# A minibinder against region 4 of a sigma factor protein

A lone tyrosine stood out among the arginines and polar residues of the binding site. The target was an RNA polymerase sigma factor 70 region 4 type 2 domain-containing protein from Actinomycetota, and the binder was a helical minibinder of 90 residues. All structures and effects on binding were computed, so they are plausible estimates and not measurements.

Target sequence: MQADDEQAFTRFVKETEPRLSYALAAAYGPEVGAEATADALGYAWENWDRVRTMENPAGYLYRVAQSRSRAYRRPRRLFPSVAPGDTPEVEPGLPVALENLTRNQRVAVVLIHAMGWTEVEAAGFLGVSRSTVRTHAERGLSRLRAALEVTVDA

Starting binder: MEIDINKKFKNLKEAKKYVQKKLDEADKFVEELYDDMGPDQDPEYYFDQIGDIRFFLNYGDIDLNDIPKLMKKLNKVIKKLKKIEKKLKQ

Predicted structure:
């Protein structure tokens, strides 16, 4: 790999890593998501000649990360509870409620409502229609509200 | 939810639009079954199967001759999901 390619790749990583990491953490939790992000960026380095020419390389790498992470995904809690002694930055029941969403709902909710992405941005990244992303986000948000209200009332 | 595996397309753009629509419908189908799937019916497996087809559609350097193969793969997933749905309704 030549020095000019390393500079271009470094700029690509700076632009792309935050988007990948948020989406993959939403999909698979922060631990698996971080491993999947690193693996996808390693893949991008190994395949830079192809990746650099793509119209949507971030969305491509998201799919690569999903496919490659199957080998190390295992049943476990996606979003650990807040540790004792920590001040929670989120609702106490939110990690369990997020885990109970479908992957598509969880990703859409996190990208749009937590990260502030537009439906167009999320749809482009995920490779689905805008109406599909809206449906996932609406259903996901509705399920979160119901779960948090029941948890609070109980 | 059905896919017409014999559907013909004027060009690759139309074909991709149709298959993308059916992939979105299949994702929704898994979501409708999600809460009722037991330990032997992992919904993430089906999301992954649909994702693999979507990946190849979007990034696999395909042409019109590849579309029937992708539609057949998706149809197999849909058939498995329909069997699950039938069992859950019994």
């Amino acid at each position: 790999m030549q020095a000019d390619d390393e500079q271009a790749f470094t700029r690509f990583v700076k632009e792309t890593e935050p988007r990948l990491s948020y989406a993959l953490a939403a999909a698979y939790g922060p631990e698996v998501g971080a491993e999947a992000t690193a693996d996808a960026l390693g893949y991008a380095w190994e395949n830079w000649d192809r990746v650099r020419t793509m119209e949507n390389p971030a969305g491509y790498l998201y799919r690569v990360a999903q496919s490659r992470s199957r080998a190390y995904r295992r049943p476990r809690r996606l979003f650990p509870s807040v540790a004792p002694g920590d001040t929670p930055e989120v609702e106490p029941g939110l990690p369990v409620a997020l885990e109970n969403l479908t992957r598509n709902q969880r990703v859409a909710v996190v990208l749009i409502h937590a990260m502030g992405w537009t439906e167009v941005e999320a749809a482009g990244f995920l490779g689905v229609s805008r109406s599909t992303v809206r449906t996932h986000a609406e259903r996901g948000l509705s399920r979160l509200r119901a779960a948090l209200e029941v948890t609070v009332d109980a | 939810m059905e896919i017409d595996i014999n559907k013909k397309f004027k060009n690759l753009k139309e074909a991709k639009k149709y298959v993308q629509k059916k992939l979105d419908e299949a994702d929704k189908f898994v979501e409708e079954l999600y809460d009722d799937m037991g330990p032997d019916q992992d919904p993430e497996y089906y999301f992954d199967q649909i994702g693999d087809i979507r990946f190849f559609l979007n990034y696999g350097d395909i042409d019109l001759n590849d579309i029937p193969k992708l539609m057949k793969k998706l149809n197999k997933v849909i058939k498995k999901l329909k069997k699950i749905e039938k069992k859950l309704k019994q």

In the starting model, binder helix 1 lay against target Thr102, Gln105, Thr132 and His136, while helix 2 ran past target Arg103, Arg70, Arg63 and Tyr60. Each trial mutated the current lead, meaning the best design up to that point, and was compared with it.

## The edge of helix 1

In trial 1, Q20E was annotated as affinity-reducing in the prediction. Binder Gln20 had only grazed target Gly127, and glutamate found no stable partner. Elsewhere, binder Tyr59 lost its hydrogen bond to the target Tyr60 backbone. The local contacts did not explain the decline, and the starting design remained the current lead.

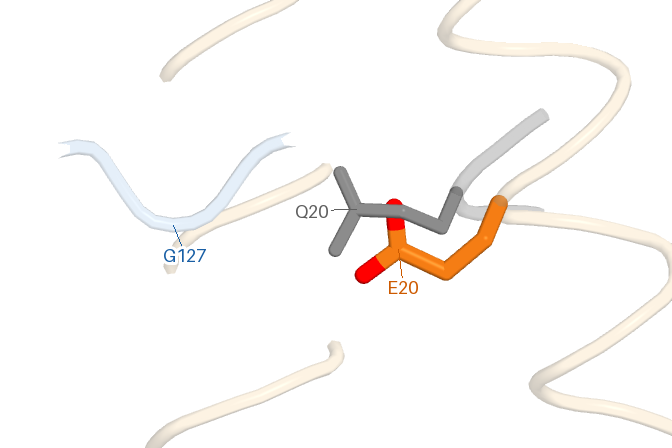
Q20E near target Gly127, with the old side chain in gray, the new one in orange and target residues in blue. Each close-up shows one of several predicted models, with close polar atoms joined by dashes; the description keeps to bonds found in a majority of the models.

## The middle of helix 2

Trial 2 evaluated G51D, and this binder was predicted to bind more strongly than the current lead. Binder Gly51 had made no lasting contact. Aspartate formed salt bridges with target Arg63 and Arg103, and both packed against and hydrogen-bonded to target Gln66. The gain probably came from placing a carboxylate in an unused space between positive side chains. G51D was carried forward.

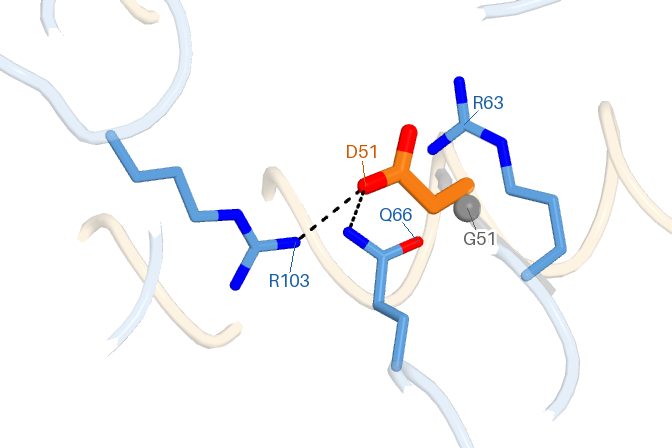
G51D with target Arg63, Gln66 and Arg103.

The F47W variant of trial 3 was expected to bind the target worse. Binder Phe47 had rested on target Thr102, and tryptophan reached Asn104 as well. Helix 1 gained some contacts, but binder Asp24 lost its hydrogen bond to target Thr132, and binder Asp51 its packing on target Gln66. The larger ring may have shifted how the helices sat. Phe47 was retained.

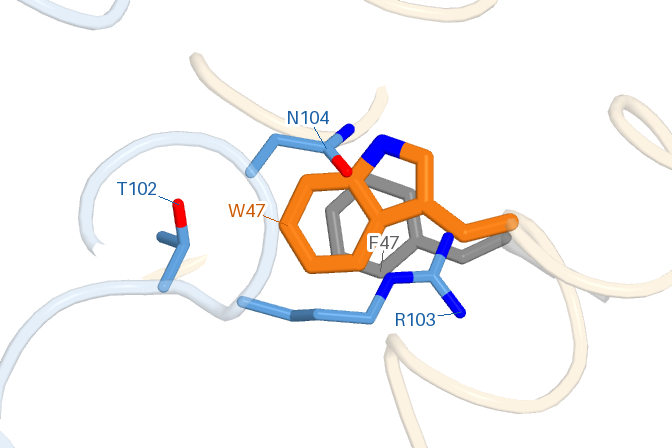
F47W with target Thr102, Arg103 and Asn104.

## The middle of helix 1 and the start of helix 2

For K28L with E44D, in trial 4, the computed annotation was affinity-enhancing. Binder Lys28 had lain against target Thr132 and Thr135, whereas leucine packed on Thr135. The shorter acid at binder position 44 kept the salt bridge to target Arg103. Binder Glu31 gained a salt bridge to target Arg139, and binder Asp27 a hydrogen bond to target Asn104. Removing a positive charge near Arg139 may have helped, although the trial could not apportion credit. Both mutations were kept.

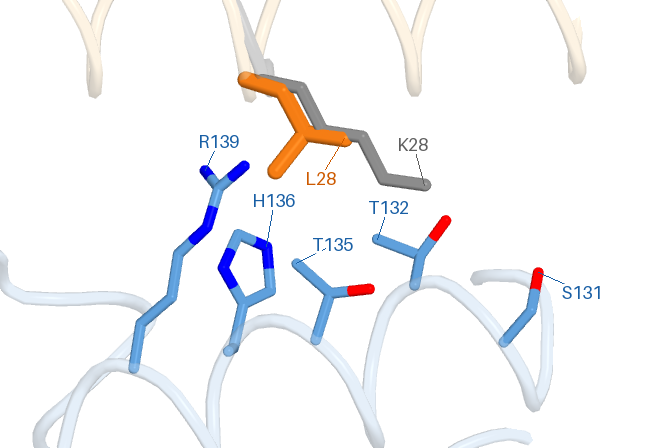
K28L with target Thr132, Thr135, His136 and Arg139.

Trial 5 evaluated D27Q, which was modelled as binding about as strongly as the current lead. Binder Asp27 had hydrogen-bonded to target Asn104 and His136; glutamine kept the His136 bond and packed against Asn104. Binder Glu31 gained a hydrogen bond to target Asn104 but lost its hydrogen bond to His136 and its salt bridge to Arg139. This polar network seemed able to rearrange at little net cost. Asp27 stayed.

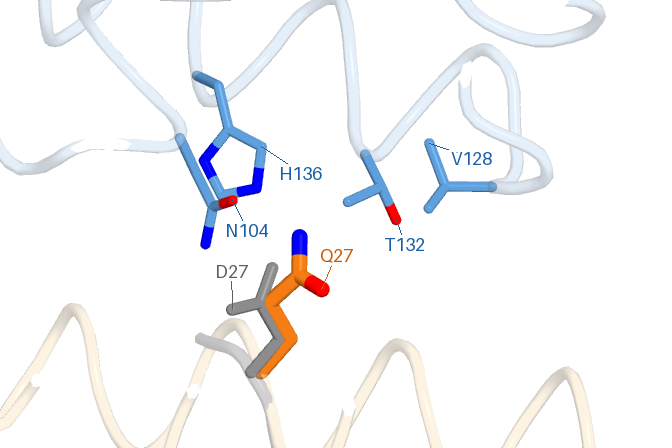
D27Q with target Asn104, Val128, Thr132 and His136.

## The two ends of helix 2

In trial 6, the variant carrying D44E and F55W was predicted to bind worse. Either acid at binder position 44 paired with target Arg103. Binder Phe55 had packed against target Tyr60, Arg63 and Val64, but tryptophan missed Val64, and binder Asp51 no longer packed on target Gln66. A poorer fit of the bulkier ring was plausible, though its effect could not be separated from that of D44E. Neither mutation was kept.

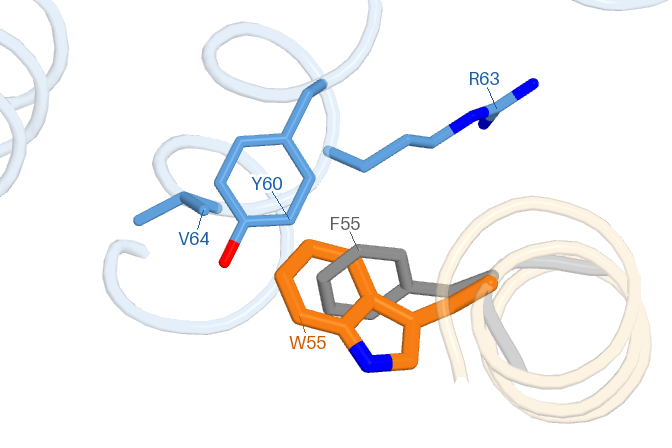
F55W with target Tyr60, Arg63 and Val64.

In trial 7, the predicted annotation for Y59S was strongly affinity-reducing. Binder Tyr59 had packed against target Met54, Gly59 and Tyr60, hydrogen-bonded to target Asn56 and the Tyr60 backbone, and engaged target Arg50 through its own backbone. Serine held none of these contacts. Although it also carries a hydroxyl, it presumably lacked the reach and flat surface of the ring. Tyr59 was retained.

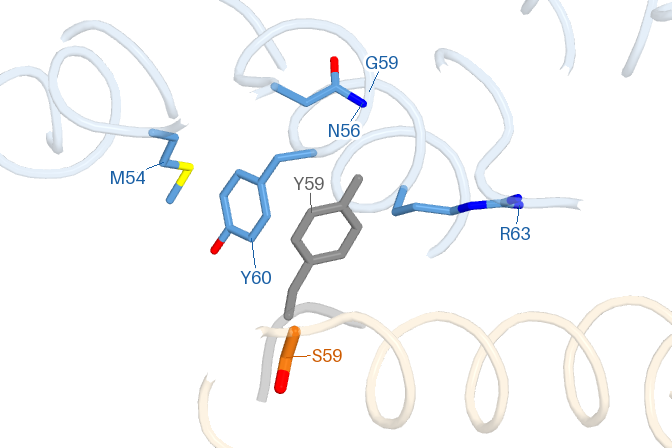
Y59S with target Met54, Asn56, Gly59 and Tyr60.

## Helices 1 and 3

Trial 8 evaluated L28K with K69E, and the computed binding was weaker than that of the current lead. Binder Leu28 had packed on target Thr135, whereas lysine only brushed that residue and its neighbours, including Arg139. Binder position 69 had no stable target contact before or after. The salt bridge from binder Glu31 to target Arg139 disappeared, mirroring trial 4. This suggested that lysine was poorly suited to position 28, although neither trial isolated it. Both mutations were dropped.

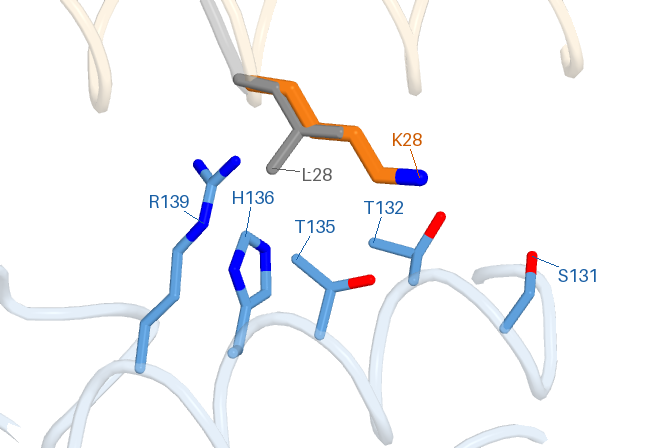
L28K with target Ser131, Thr132, Thr135 and Arg139.

## Helix 2 along the arginine cluster and Tyr60

The D48I variant of trial 9 was expected to bind far worse. Binder Asp48 had formed salt bridges with target Arg70, Arg73 and Arg103, and its backbone had hydrogen-bonded to Arg70. Isoleucine made no persistent contact, and binder Asp51 also lost its hold on target Gln66. A hydrocarbon side chain cannot offset clustered positive charges, which probably accounted for the size of the loss. Asp48 was retained.

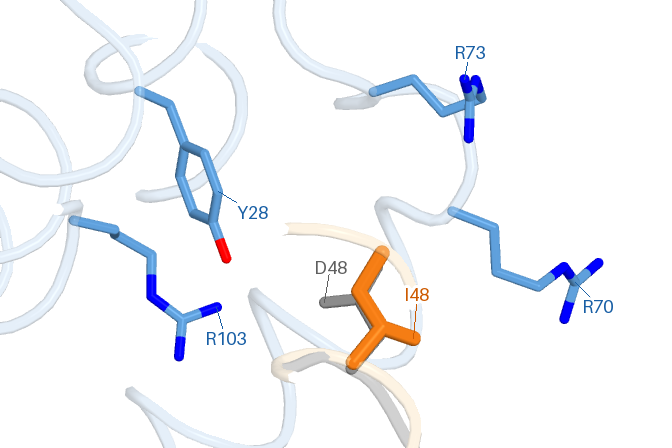
D48I with target Tyr28, Arg70, Arg73 and Arg103.

In trial 10, D51Q with Y59L was annotated as reducing predicted affinity. Glutamine at binder position 51 kept the hydrogen bond to target Gln66 but, being neutral, gave up the salt bridges to Arg63 and Arg103. Leucine at binder position 59 lost the tyrosine's packing and hydrogen bonds and merely skimmed target Arg50. Either loss could have contributed, and the current lead was unchanged.

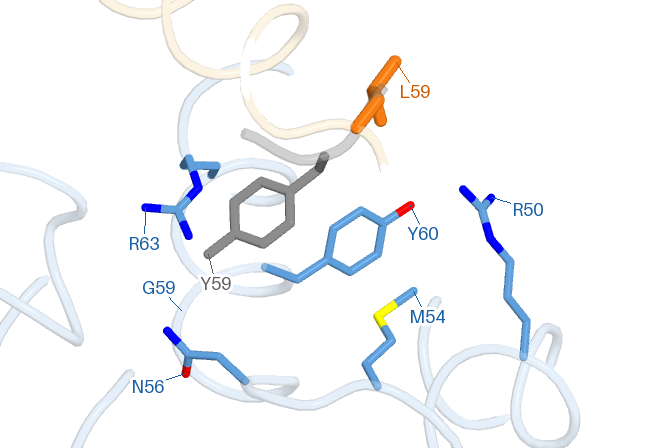
Y59L with target Arg50, Met54, Asn56 and Tyr60.

## The polar patch opposite helix 1

Trial 11 evaluated E31Q, and this binder was predicted to bind more weakly than the current lead. Binder Glu31 had packed against and hydrogen-bonded to target Thr102, Gln105 and His136, and had paired with target Arg139. Glutamine still packed on Thr102 and His136 but hydrogen-bonded only to Gln105, and the salt bridge was gone. Because the side chains are nearly equal in size, the result pointed to the charge and hydrogen-bond acceptors of the carboxylate. Glu31 stayed.

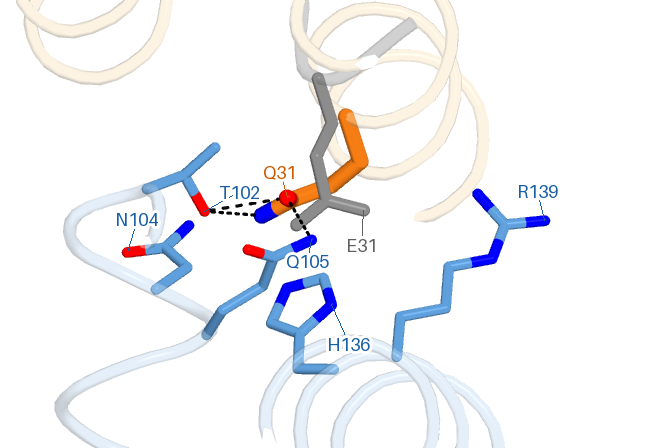
E31Q with target Thr102, Gln105, His136 and Arg139.

In trial 12, the variant combining E31N and N58Y was modelled as binding worse. Asparagine at binder position 31, shorter and uncharged, held target Thr102 but lost Gln105, His136 and Arg139. Binder position 58 made only glancing contact with target Gly127 as either residue. Given trial 11, E31N was the likelier cause, though it was not tested alone. Neither mutation was kept.

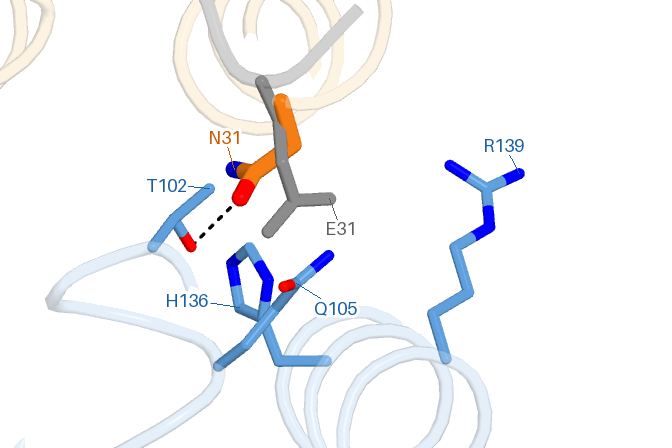
E31N with target Thr102, Gln105, His136 and Arg139.

## The loop between helices 1 and 2

For P39L, in trial 13, the computed annotation was affinity-enhancing. Neither proline nor leucine at binder position 39 made lasting contact with the target. Nearby, binder Tyr34 gained a hydrogen bond to the target Asn100 backbone, and binder Asp35 gained a hydrogen bond to target Gln105 and a salt bridge to Arg139. Binder Glu31 gave up its own bridge to Arg139, and binder Asp27 its bond to target Asn104. Replacing the rigid proline may have let the end of helix 1 settle differently. P39L was carried forward.

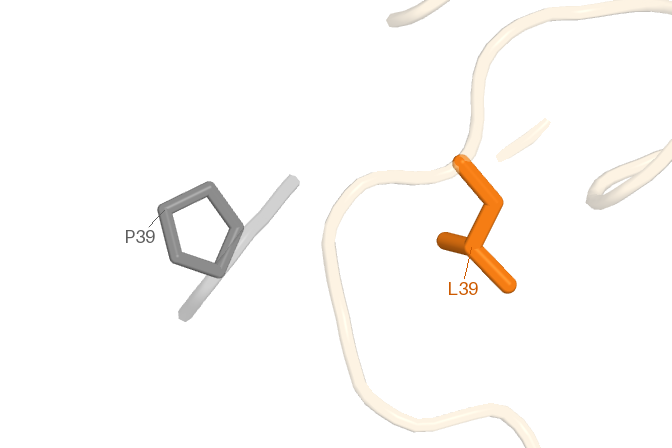
P39L, with the old binder laid onto the new pose and no target residue close enough to draw.

## The patch around target Tyr60

Trial 14 evaluated Y59E, which was expected to bind more weakly than the current lead. Glutamate still packed on target Tyr60 and formed a salt bridge with Arg63, but lost the tyrosine's hydrogen bonds and its packing on target Met54 and Gly59. Binder Asp51 and Asp44 lost their bridges to target Arg63 and Arg103, respectively. The new acid thus appeared to compete for an arginine that was already paired. Tyr59 was retained.

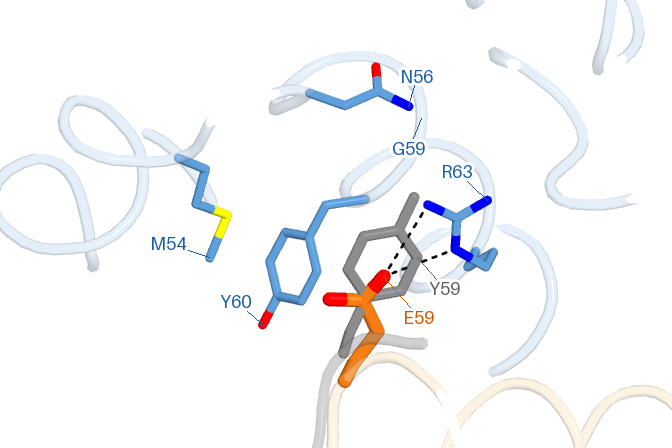
Y59E with target Met54, Asn56, Tyr60 and Arg63.

The Y59L variant of trial 15 was predicted to bind the target worse. In place of the tyrosine's packing and hydrogen bonds, leucine made only faint contact with target Arg50 and Tyr60. Tested here without D51Q, it indicated that hydrophobic bulk alone could not replace a ring tipped with a hydroxyl. The mutation was discarded.

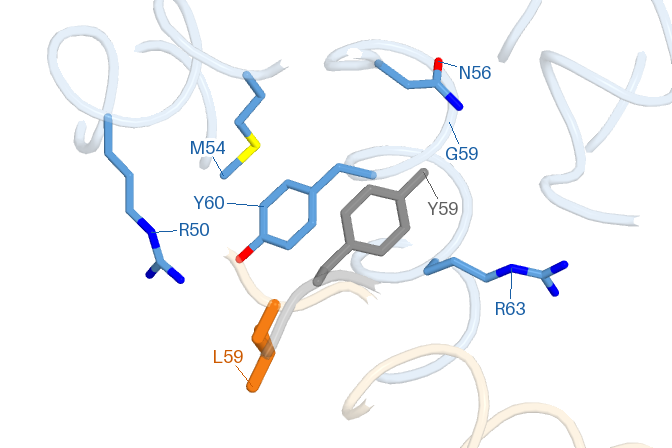
Y59L with target Arg50, Met54, Gly59 and Tyr60.

## The interface as a whole

The best design came from trial 13 and carried K28L, P39L, E44D and G51D. It was predicted to bind far better than the starting design, and its interface was modelled with confidence.

Final binder: MEIDINKKFKNLKEAKKYVQKKLDEADLFVEELYDDMGLDQDPDYYFDQIDDIRFFLNYGDIDLNDIPKLMKKLNKVIKKLKKIEKKLKQ

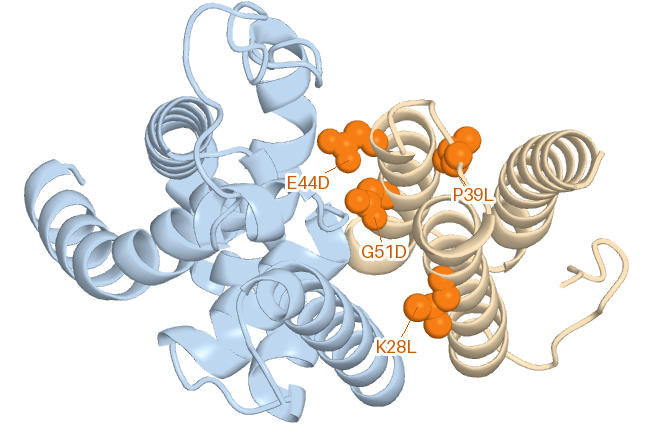
The whole final complex, with the target in pale blue, the binder in pale orange and the side chains that differ from the start as orange spheres.

The predictions favored a binder that met the target's arginines with well-placed acids. On helix 2, these were Asp48 facing target Arg70, Arg73 and Arg103, and Asp51 between target Arg63 and Arg103. On helix 1, Glu31 suited the patch of target Thr102, Gln105 and His136, while binder Asp35 paired with target Arg139 and Arg143. Binder position 59 favored tyrosine, which supplied both packing and hydrogen bonds around target Tyr60. Phenylalanine was preferred to tryptophan at binder position 47, and leucine to proline at 39. Support for binder Leu28, Asp44 and Phe55 came only from paired mutations.

Above all, the predictions disfavored a hydrophobic replacement for binder Asp48 or a small one for Tyr59. They also argued against neutralizing Glu31 and against adding acids indiscriminately, as at positions 20 and 59. Added negative charge appeared to help where it reached arginines without displacing an existing interaction.